# Mutating a minibinder against a Trp operon repressor family protein

The target is a Trp operon repressor family protein from Eubacteriaceae.

Target sequence: MNKENFDLLLKCLSALESTDETLSFLEDLCTIKEIEDMQHRLEIAQGLFNGKTFSEVQEITGASSTTVSRVSRCLKYGTGYKTILEKIK

Starting binder sequence: SNNYTRRERREIIKVLRVVAKILELIIAPLFKIFARLQDRLKRLEEERERNGPSRRVEREIRITQIQIEIVEIPLDIVIDMLDRTEDRIAELQ

The predicted pose of the binder on its target:
């Protein structure tokens, strides 16, 4: 993805300073379903990052094989989940 | 896409949703195999950590890694096909 195409979004996300402020922004910007889906993917990523097996993560989160596969690929090939999950340890 | 009526777009979306469902049905058993192999690799790596390397354990790790690489190919392809199908549905809505 091209960083320049999403400059406003990235500036807004980077300006958030608390969980309350972040929740207020996400509630205005997103549908509840979109927020729930993001939370769900982060739970999967956190489980895998912390060394749970794929089967354990599926059982705990109830996630589909497709969703766990997509998150697992992002953890393997990307840096976004790893960077953030390390920070919030 | 530019030449489709609203009725034609709805019919194409119906077909694409069937395709997406079929792709998800293919992903499930591929992921199950992938997950089992990853669990096996984890157990082998834990055995190596506890007991030190051995010829058998190193061989089984290599074989399991190759099996993971093999199953990842069709799994990656089908997920990419699903992503493109969902993108096409979104474009037509």
């Amino acid at each position: 993805m091209n960083k320049e195409n999403f400059d406003l979004l990235l500036k807004c996300l980077s300006a958030l300073e608390s969980t309350d402020e972040t929740l207020s922004f996400l509630e205005d910007l997103c549908t509840i379903k979109e927020i729930e889906d993001m939370q769900h993917r982060l739970e999967i990523a956190q489980g895998l990052f912390n060394g749970k097996t794929f089967s354990e993560v599926q059982e705990i989160t109830g996630a589909s094989s497709t969703t766990v596969s997509r998150v697992s690929r992002c953890l393997k090939y990307g840096t976004g989940y790893k960077t953030i999950l390390e920070k919030i340890k | 896409s530019n030449n489709y009526t609203r009725r034609e777009r709805r019919e194409i979306i119906k077909v694409l949703r069937v395709v997406a469902k079929i792709l998800e049905l293919i992903i499930a058993p591929l992921f199950k195999i992938f997950a089992r192999l990853q669990d096996r690799l984890k157990r082998l790596e834990e055995e190596r950590e506890r007991n030190g390397p051995s010829r058998r354990v190193e061989r089984e790790i290599r074989i399991t890694q190759i099996q993971i690489e093999i199953v990842e190919i069709p799994l990656d392809i089908v997920i990419d096909m699903l992503d493109r199908t969902e993108d096409r549905i979104a474009e037509l809505q």

All structures and effects on binding described here come from computation, not from experiment.

## Step 1: I79->V + E86->D

What happens when two side chains on the binder's second helix are shortened? I79->V + E86->D is predicted to leave binding about the same. Binder position 79 trades contact with target S69 for R70 while staying against R73, and the shorter acid at 86 keeps its salt bridge to target R70. The starting sequence remains the best design so far.

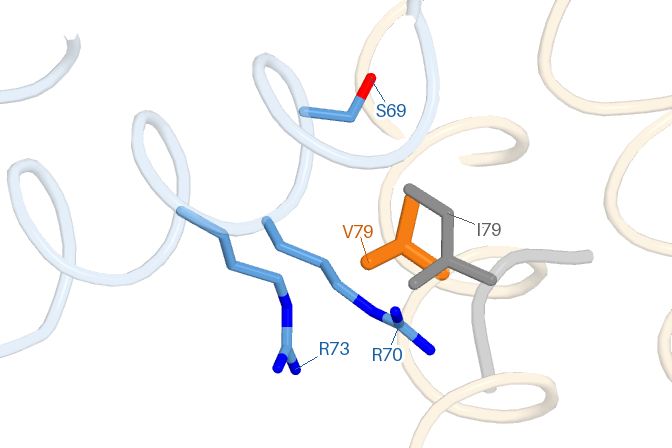
I79->V beside target S69, R70 and R73, with the old side chain in gray, the new one in orange and target residues in blue. These views use one predicted model apiece and draw its polar contacts as dashes; only those that persist from model to model count as bonds in the text.

## Step 2: F34->E

How does an acid fare in place of an aromatic ring on the binder's first helix? F34->E is predicted to improve binding, and it is carried forward. Both side chains lie against target F54. Elsewhere, binder E72 and D76 gain contact with target K76 and Y77, while the first helix loses some contacts, including binder D39's hydrogen bond to target S55. These mixed shifts do not clearly explain the gain.

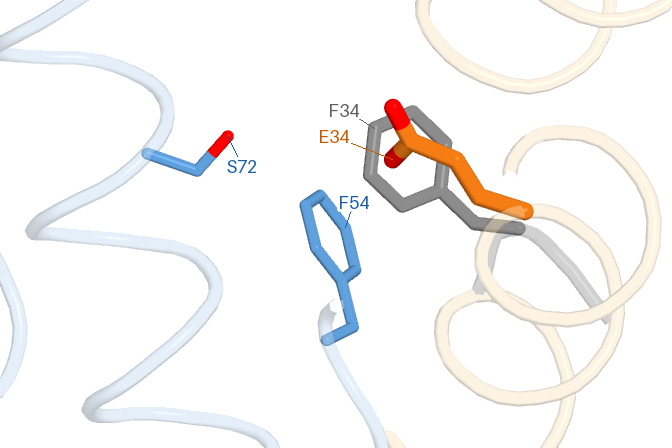
F34->E with target F54 and S72.

## Step 3: A35->S + D76->Y

What do a serine at binder position 35 and a tyrosine at 76 do? A35->S + D76->Y improves predicted binding, and both mutations are kept. The serine touches target F54, as the alanine did. The tyrosine gives up the aspartate's salt bridge to target R73 and hydrogen bond to Y77, but still rests against both residues. Its broad ring may suit their flat surfaces, though this step alone cannot separate the two mutations.

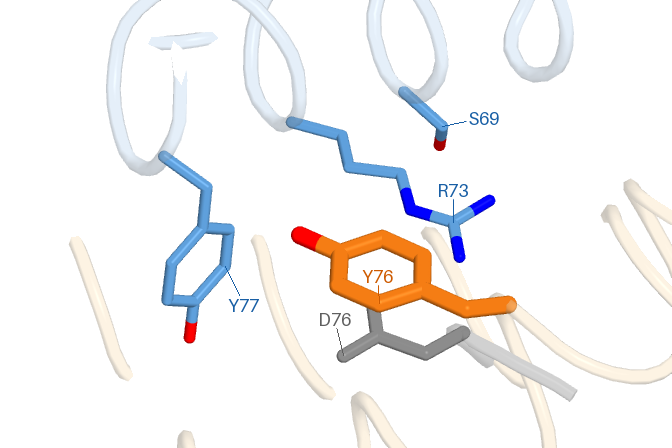
D76->Y near target S69, R73 and Y77.

## Step 4: E24->K + F31->H

What if the binder reverses its charge at 24 and takes a histidine at 31? E24->K + F31->H is predicted to impair binding, so neither is retained. Position 24 only grazes target T66 either way. The histidine keeps the phenylalanine's contacts with target F54, Q58, S65 and V68 and adds hydrogen bonds to Q58 and S69. Those bonds may not repay the cost of moving a polar ring from water into a partly hydrophobic site.

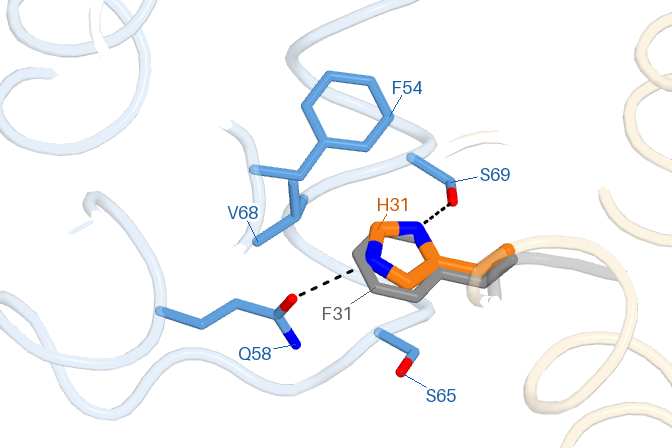
F31->H among target F54, Q58, S65, V68 and S69.

## Step 5: L30->I + E34->M + I79->T

How does the binder respond to isoleucine at 30, methionine at 34 and threonine at 79? L30->I + E34->M + I79->T is predicted to improve binding, and all three join the best design so far. Position 30 has no lasting target contact before or after, and the methionine takes over the glutamate's place against target F54. The threonine keeps the old contact with target S69, adds a hydrogen bond to it and reaches R70.

Binder Q38 and D39 also gain hydrogen bonds, to the target's F54 backbone and to S55 respectively, while binder K42 loses one to the backbone of target G51. A nonpolar neighbor for target F54 and a hydroxyl partner for S69 are both plausible contributors, but neither is tested alone.

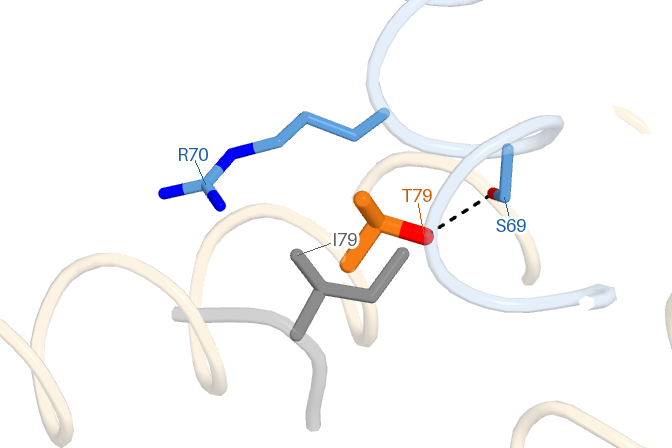
I79->T next to target S69 and R70.

## Step 6: A28->P + D80->L

Do a proline at binder position 28 and a leucine at 80 make a difference? A28->P + D80->L has little predicted effect on binding and is set aside. Position 28 still only brushes target S65. The leucine stays against target R73 but cannot form the aspartate's salt bridge. Hydrogen bonds to target S55 and S69 also disappear, perhaps offset by new contacts such as those of binder I27 with target S65 and T66.

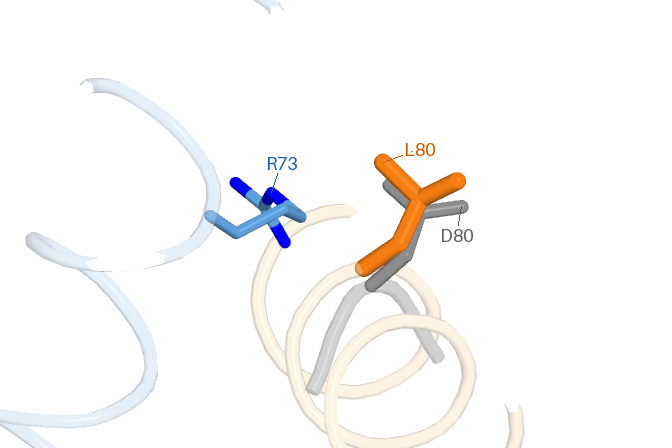
D80->L beside target R73.

## Step 7: E24->H + F31->Y + D39->N

What follows when the binder's first helix loses two acids and gains a ring hydroxyl? Binding is predicted to be impaired by E24->H + F31->Y + D39->N, and the set is dropped. The histidine makes fuller contact with target T66, the tyrosine adds a hydrogen bond to Q58, and the asparagine preserves the one to S55. However, binder T79 loses its hold on target S69. That loss or the extra polarity at 31 could be responsible.

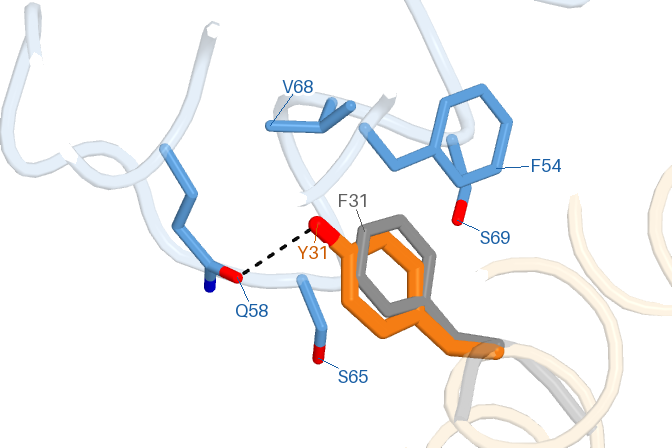
F31->Y among target F54, Q58, S65, V68 and S69.

## Step 8: D39->Y + Y76->W

How do bulkier side chains fare at binder positions 39 and 76? D39->Y + Y76->W is predicted to impair binding severely, and both are discarded. Position 39 loses its hydrogen bond to target S55 and now just skims T53, although binder S35 picks up bonds to S55. The tryptophan keeps the old tyrosine's target partners, S72, R73, K76 and Y77, including the hydrogen bond to S72. The added bulk may fit poorly, but the contacts do not account for so large a drop.

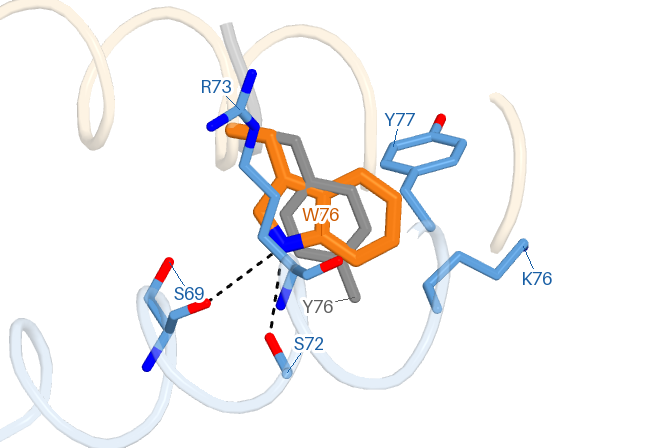
Y76->W with target S69, S72, R73, K76 and Y77.

## Step 9: A28->P + E72->M + D80->L

What if a methionine at binder position 72 joins the pair from step 6? With A28->P + E72->M + D80->L, predicted binding is essentially unchanged, and the best design so far stands. Salt bridges to target K76 and R73 give way to nonpolar contact with the same residues, while the proline remains peripheral. Binder D83 forms a new salt bridge to target R73, which may compensate.

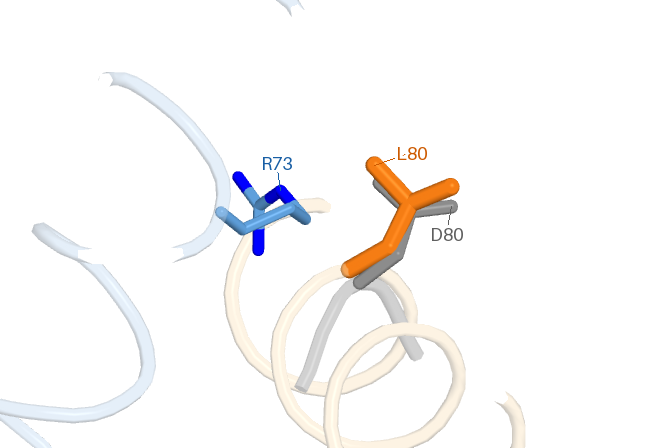
D80->L and target R73.

## Step 10: L75->E + D80->N

What comes of moving a negative charge from binder position 80 to 75? L75->E + D80->N is predicted to impair binding greatly and is not kept. The leucine lay against target F54 and S69, whereas the glutamate touches F54 and hydrogen-bonds to S72. The asparagine stays by target R73 without a salt bridge, and binder Y76 loses contact with target S72.

Since steps 6 and 9 tolerate losing that salt bridge, a charge in the leucine's place is the likelier cause, though it is not tested separately.

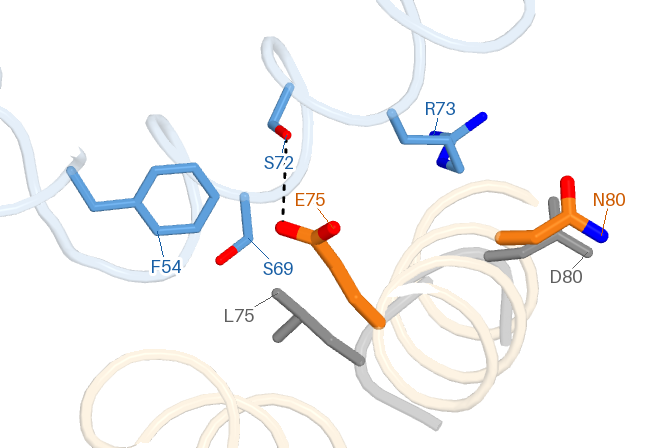
L75->E + D80->N with target F54, S69, S72 and R73.

## Step 11: E72->M

What does methionine at binder position 72 do alone? E72->M leaves predicted binding about level and is not adopted. The salt bridge to target K76 becomes a nonpolar contact, and nothing else shifts. Lysine has a hydrocarbon stem as well as a charged tip, which may let it accept either partner.

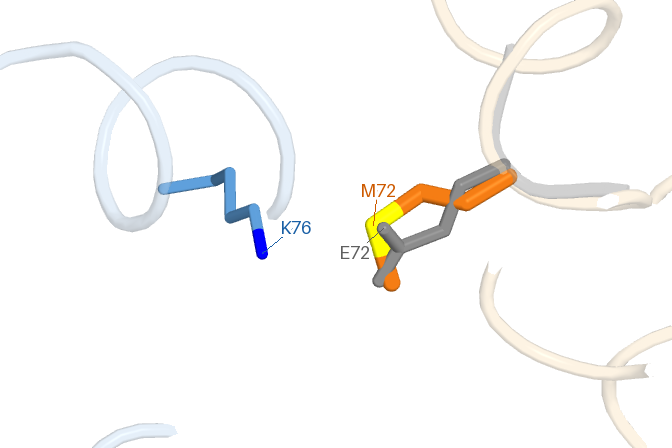
E72->M beside target K76.

## Step 12: Y76->Q + T79->H + D80->E

How do glutamine, histidine and glutamate suit the binder's second helix? Y76->Q + T79->H + D80->E is predicted to impair binding, so none carries forward. The glutamine hydrogen-bonds to target R73 but lacks the tyrosine's contacts with target S72 and K76. The histidine retains the bond to target S69 and also reaches T66 and R73, while the glutamate keeps the salt bridge to R73. Binder L75 loses touch with target F54. That loss or the missing tyrosine ring may outweigh the additions.

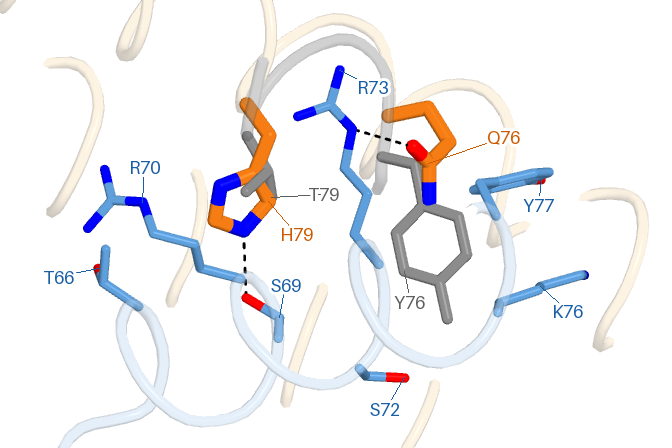
Y76->Q + T79->H among target T66, S69, R70, S72, R73, K76 and Y77.

## Step 13: A28->P + I66->R + D80->L

Does an arginine at binder position 66 alter the result of step 6? A28->P + I66->R + D80->L is predicted neither to improve nor to impair binding appreciably, and it is left out. Neither isoleucine nor arginine at that position engages the target consistently. As before, the proline hardly meets target S65, and the leucine lies along R73 without the old salt bridge.

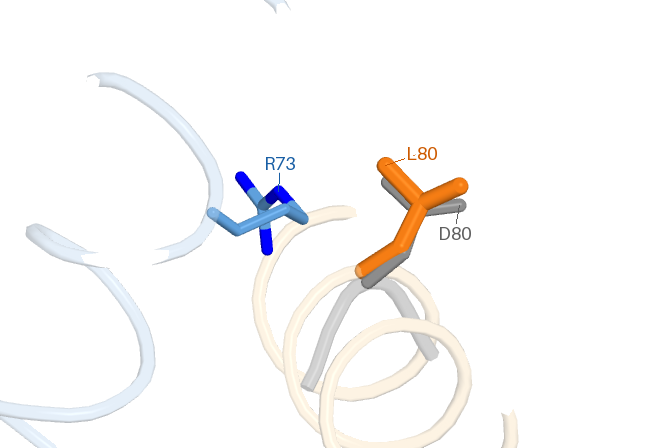
D80->L next to target R73.

## Step 14: F31->Y + E72->F + Y76->F

What if binder positions 31 and 76 exchange ring types and 72 becomes aromatic? F31->Y + E72->F + Y76->F impairs predicted binding, and the best design so far is unchanged. The new tyrosine hydrogen-bonds to target Q58 and the F54 backbone. Binder F72 touches target S72 and K76 in place of the salt bridge to K76, while binder F76 loses both of those neighbors, including the hydrogen bond to S72. Adding a hydroxyl at 31 and removing one at 76 may each be costly, but the three effects cannot be separated.

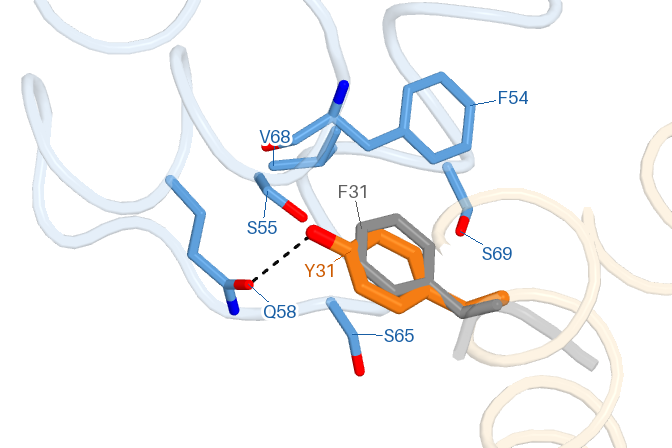
F31->Y with target F54, S55, Q58, S65, V68 and S69.

## Step 15: S35->E + L75->M + L82->D

How does the binder take two new acids and a methionine at 75? S35->E + L75->M + L82->D is predicted to impair binding and is passed over. Position 35 stays at the fringe, and the methionine keeps the leucine's contacts with target F54 and S69. Position 82 goes from grazing target T66 to a salt bridge with R70. Binder D39 loses its bond to target S55, but it also does so in neutral steps, leaving this result unexplained.

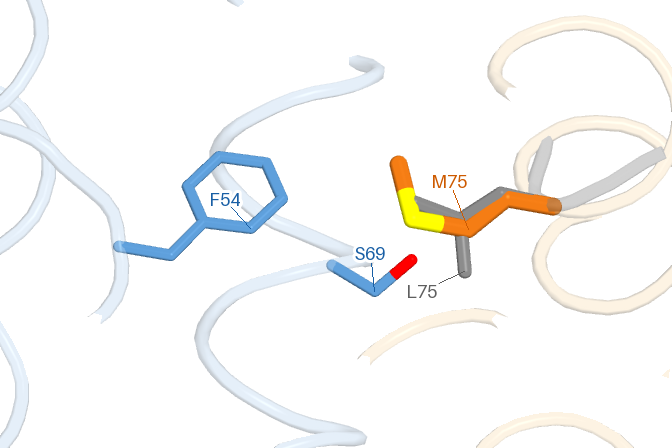
L75->M near target F54 and S69.

## Step 16: D80->L

What does leucine at binder position 80 do by itself? D80->L makes no clear difference to predicted binding and is not retained. Its salt bridge to target R73 goes, as does binder T79's bond to target S69. Binder T79 and D83 both form polar contacts with target R73 instead, suggesting that neighbors can cover for the missing acid.

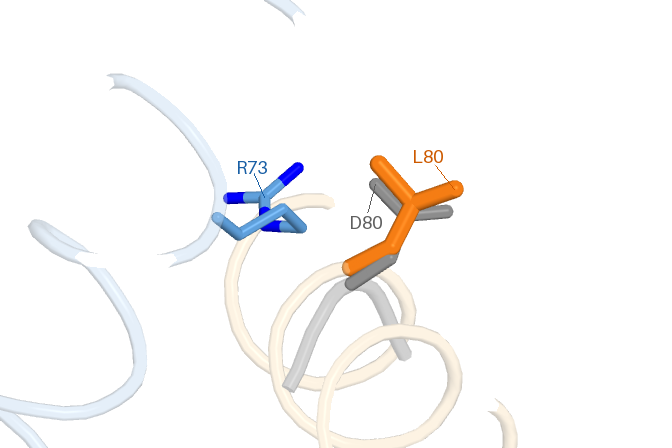
D80->L with target R73.

## Step 17: S35->A

What happens when binder position 35 returns to alanine? S35->A is predicted to leave binding much as it is, so the serine stays. Either residue makes only glancing contact with target F54 and S55. This points to D76->Y as the main contributor in step 3, although the surrounding sequence has since changed.

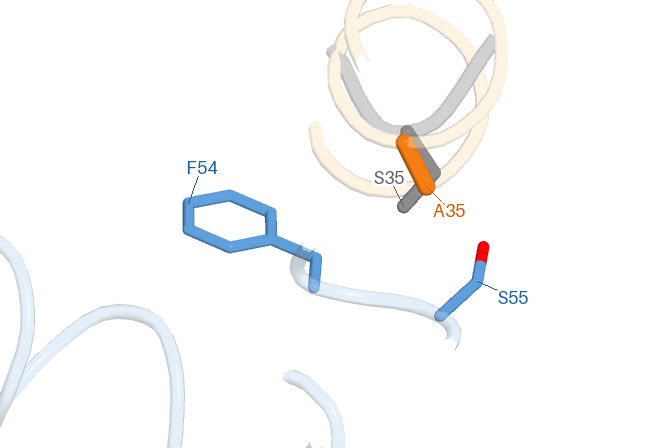
S35->A beside target F54 and S55.

## The resulting design

The overall best is the design from step 5, which differs from the start by L30->I + F34->M + A35->S + D76->Y + I79->T. It is predicted to bind far better than the starting design, and its interface is modelled with confidence.

Final binder sequence: SNNYTRRERREIIKVLRVVAKILELIIAPIFKIMSRLQDRLKRLEEERERNGPSRRVEREIRITQIQIEIVEIPLYIVTDMLDRTEDRIAELQ

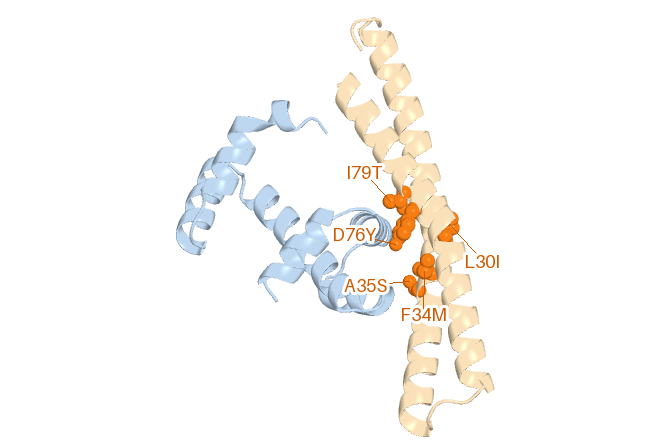
The whole final complex, with the target in pale blue, the binder in pale orange and side chains that differ from the start as orange spheres.

## What this target wants from a binder

Around target F54, the predictions favor a nonpolar cluster of binder F31, M34 and L75. Position 34 need not be aromatic, since even glutamate is preferred to phenylalanine there. Polar contacts border the cluster: binder Q38 bonds to the target's F54 backbone, D39 to target S55, and K42 pairs with target E56.

Along the target helix from S69 to Y77, the predictions favor a tyrosine at binder position 76, offering a broad ring and a hydrogen bond to target S72. Binder T79 supplies a small hydroxyl partner for target S69, although that bond can be lost at little predicted cost. Binder E72, D80 and D83 pair with target K76, R73 and R70 respectively, but methionine at 72 and leucine at 80 do about as well.

The predictions disfavor designs with a more polar ring at binder position 31 or a replacement for tyrosine at 76. The largest predicted losses come with a charge at 75 alongside asparagine at 80, and with extra bulk at 39 and 76 together. These warnings all rest on combined mutations, so individual blame is an inference. Several disfavored designs gain hydrogen bonds or salt bridges, so a new polar contact alone is no reason to expect tighter binding.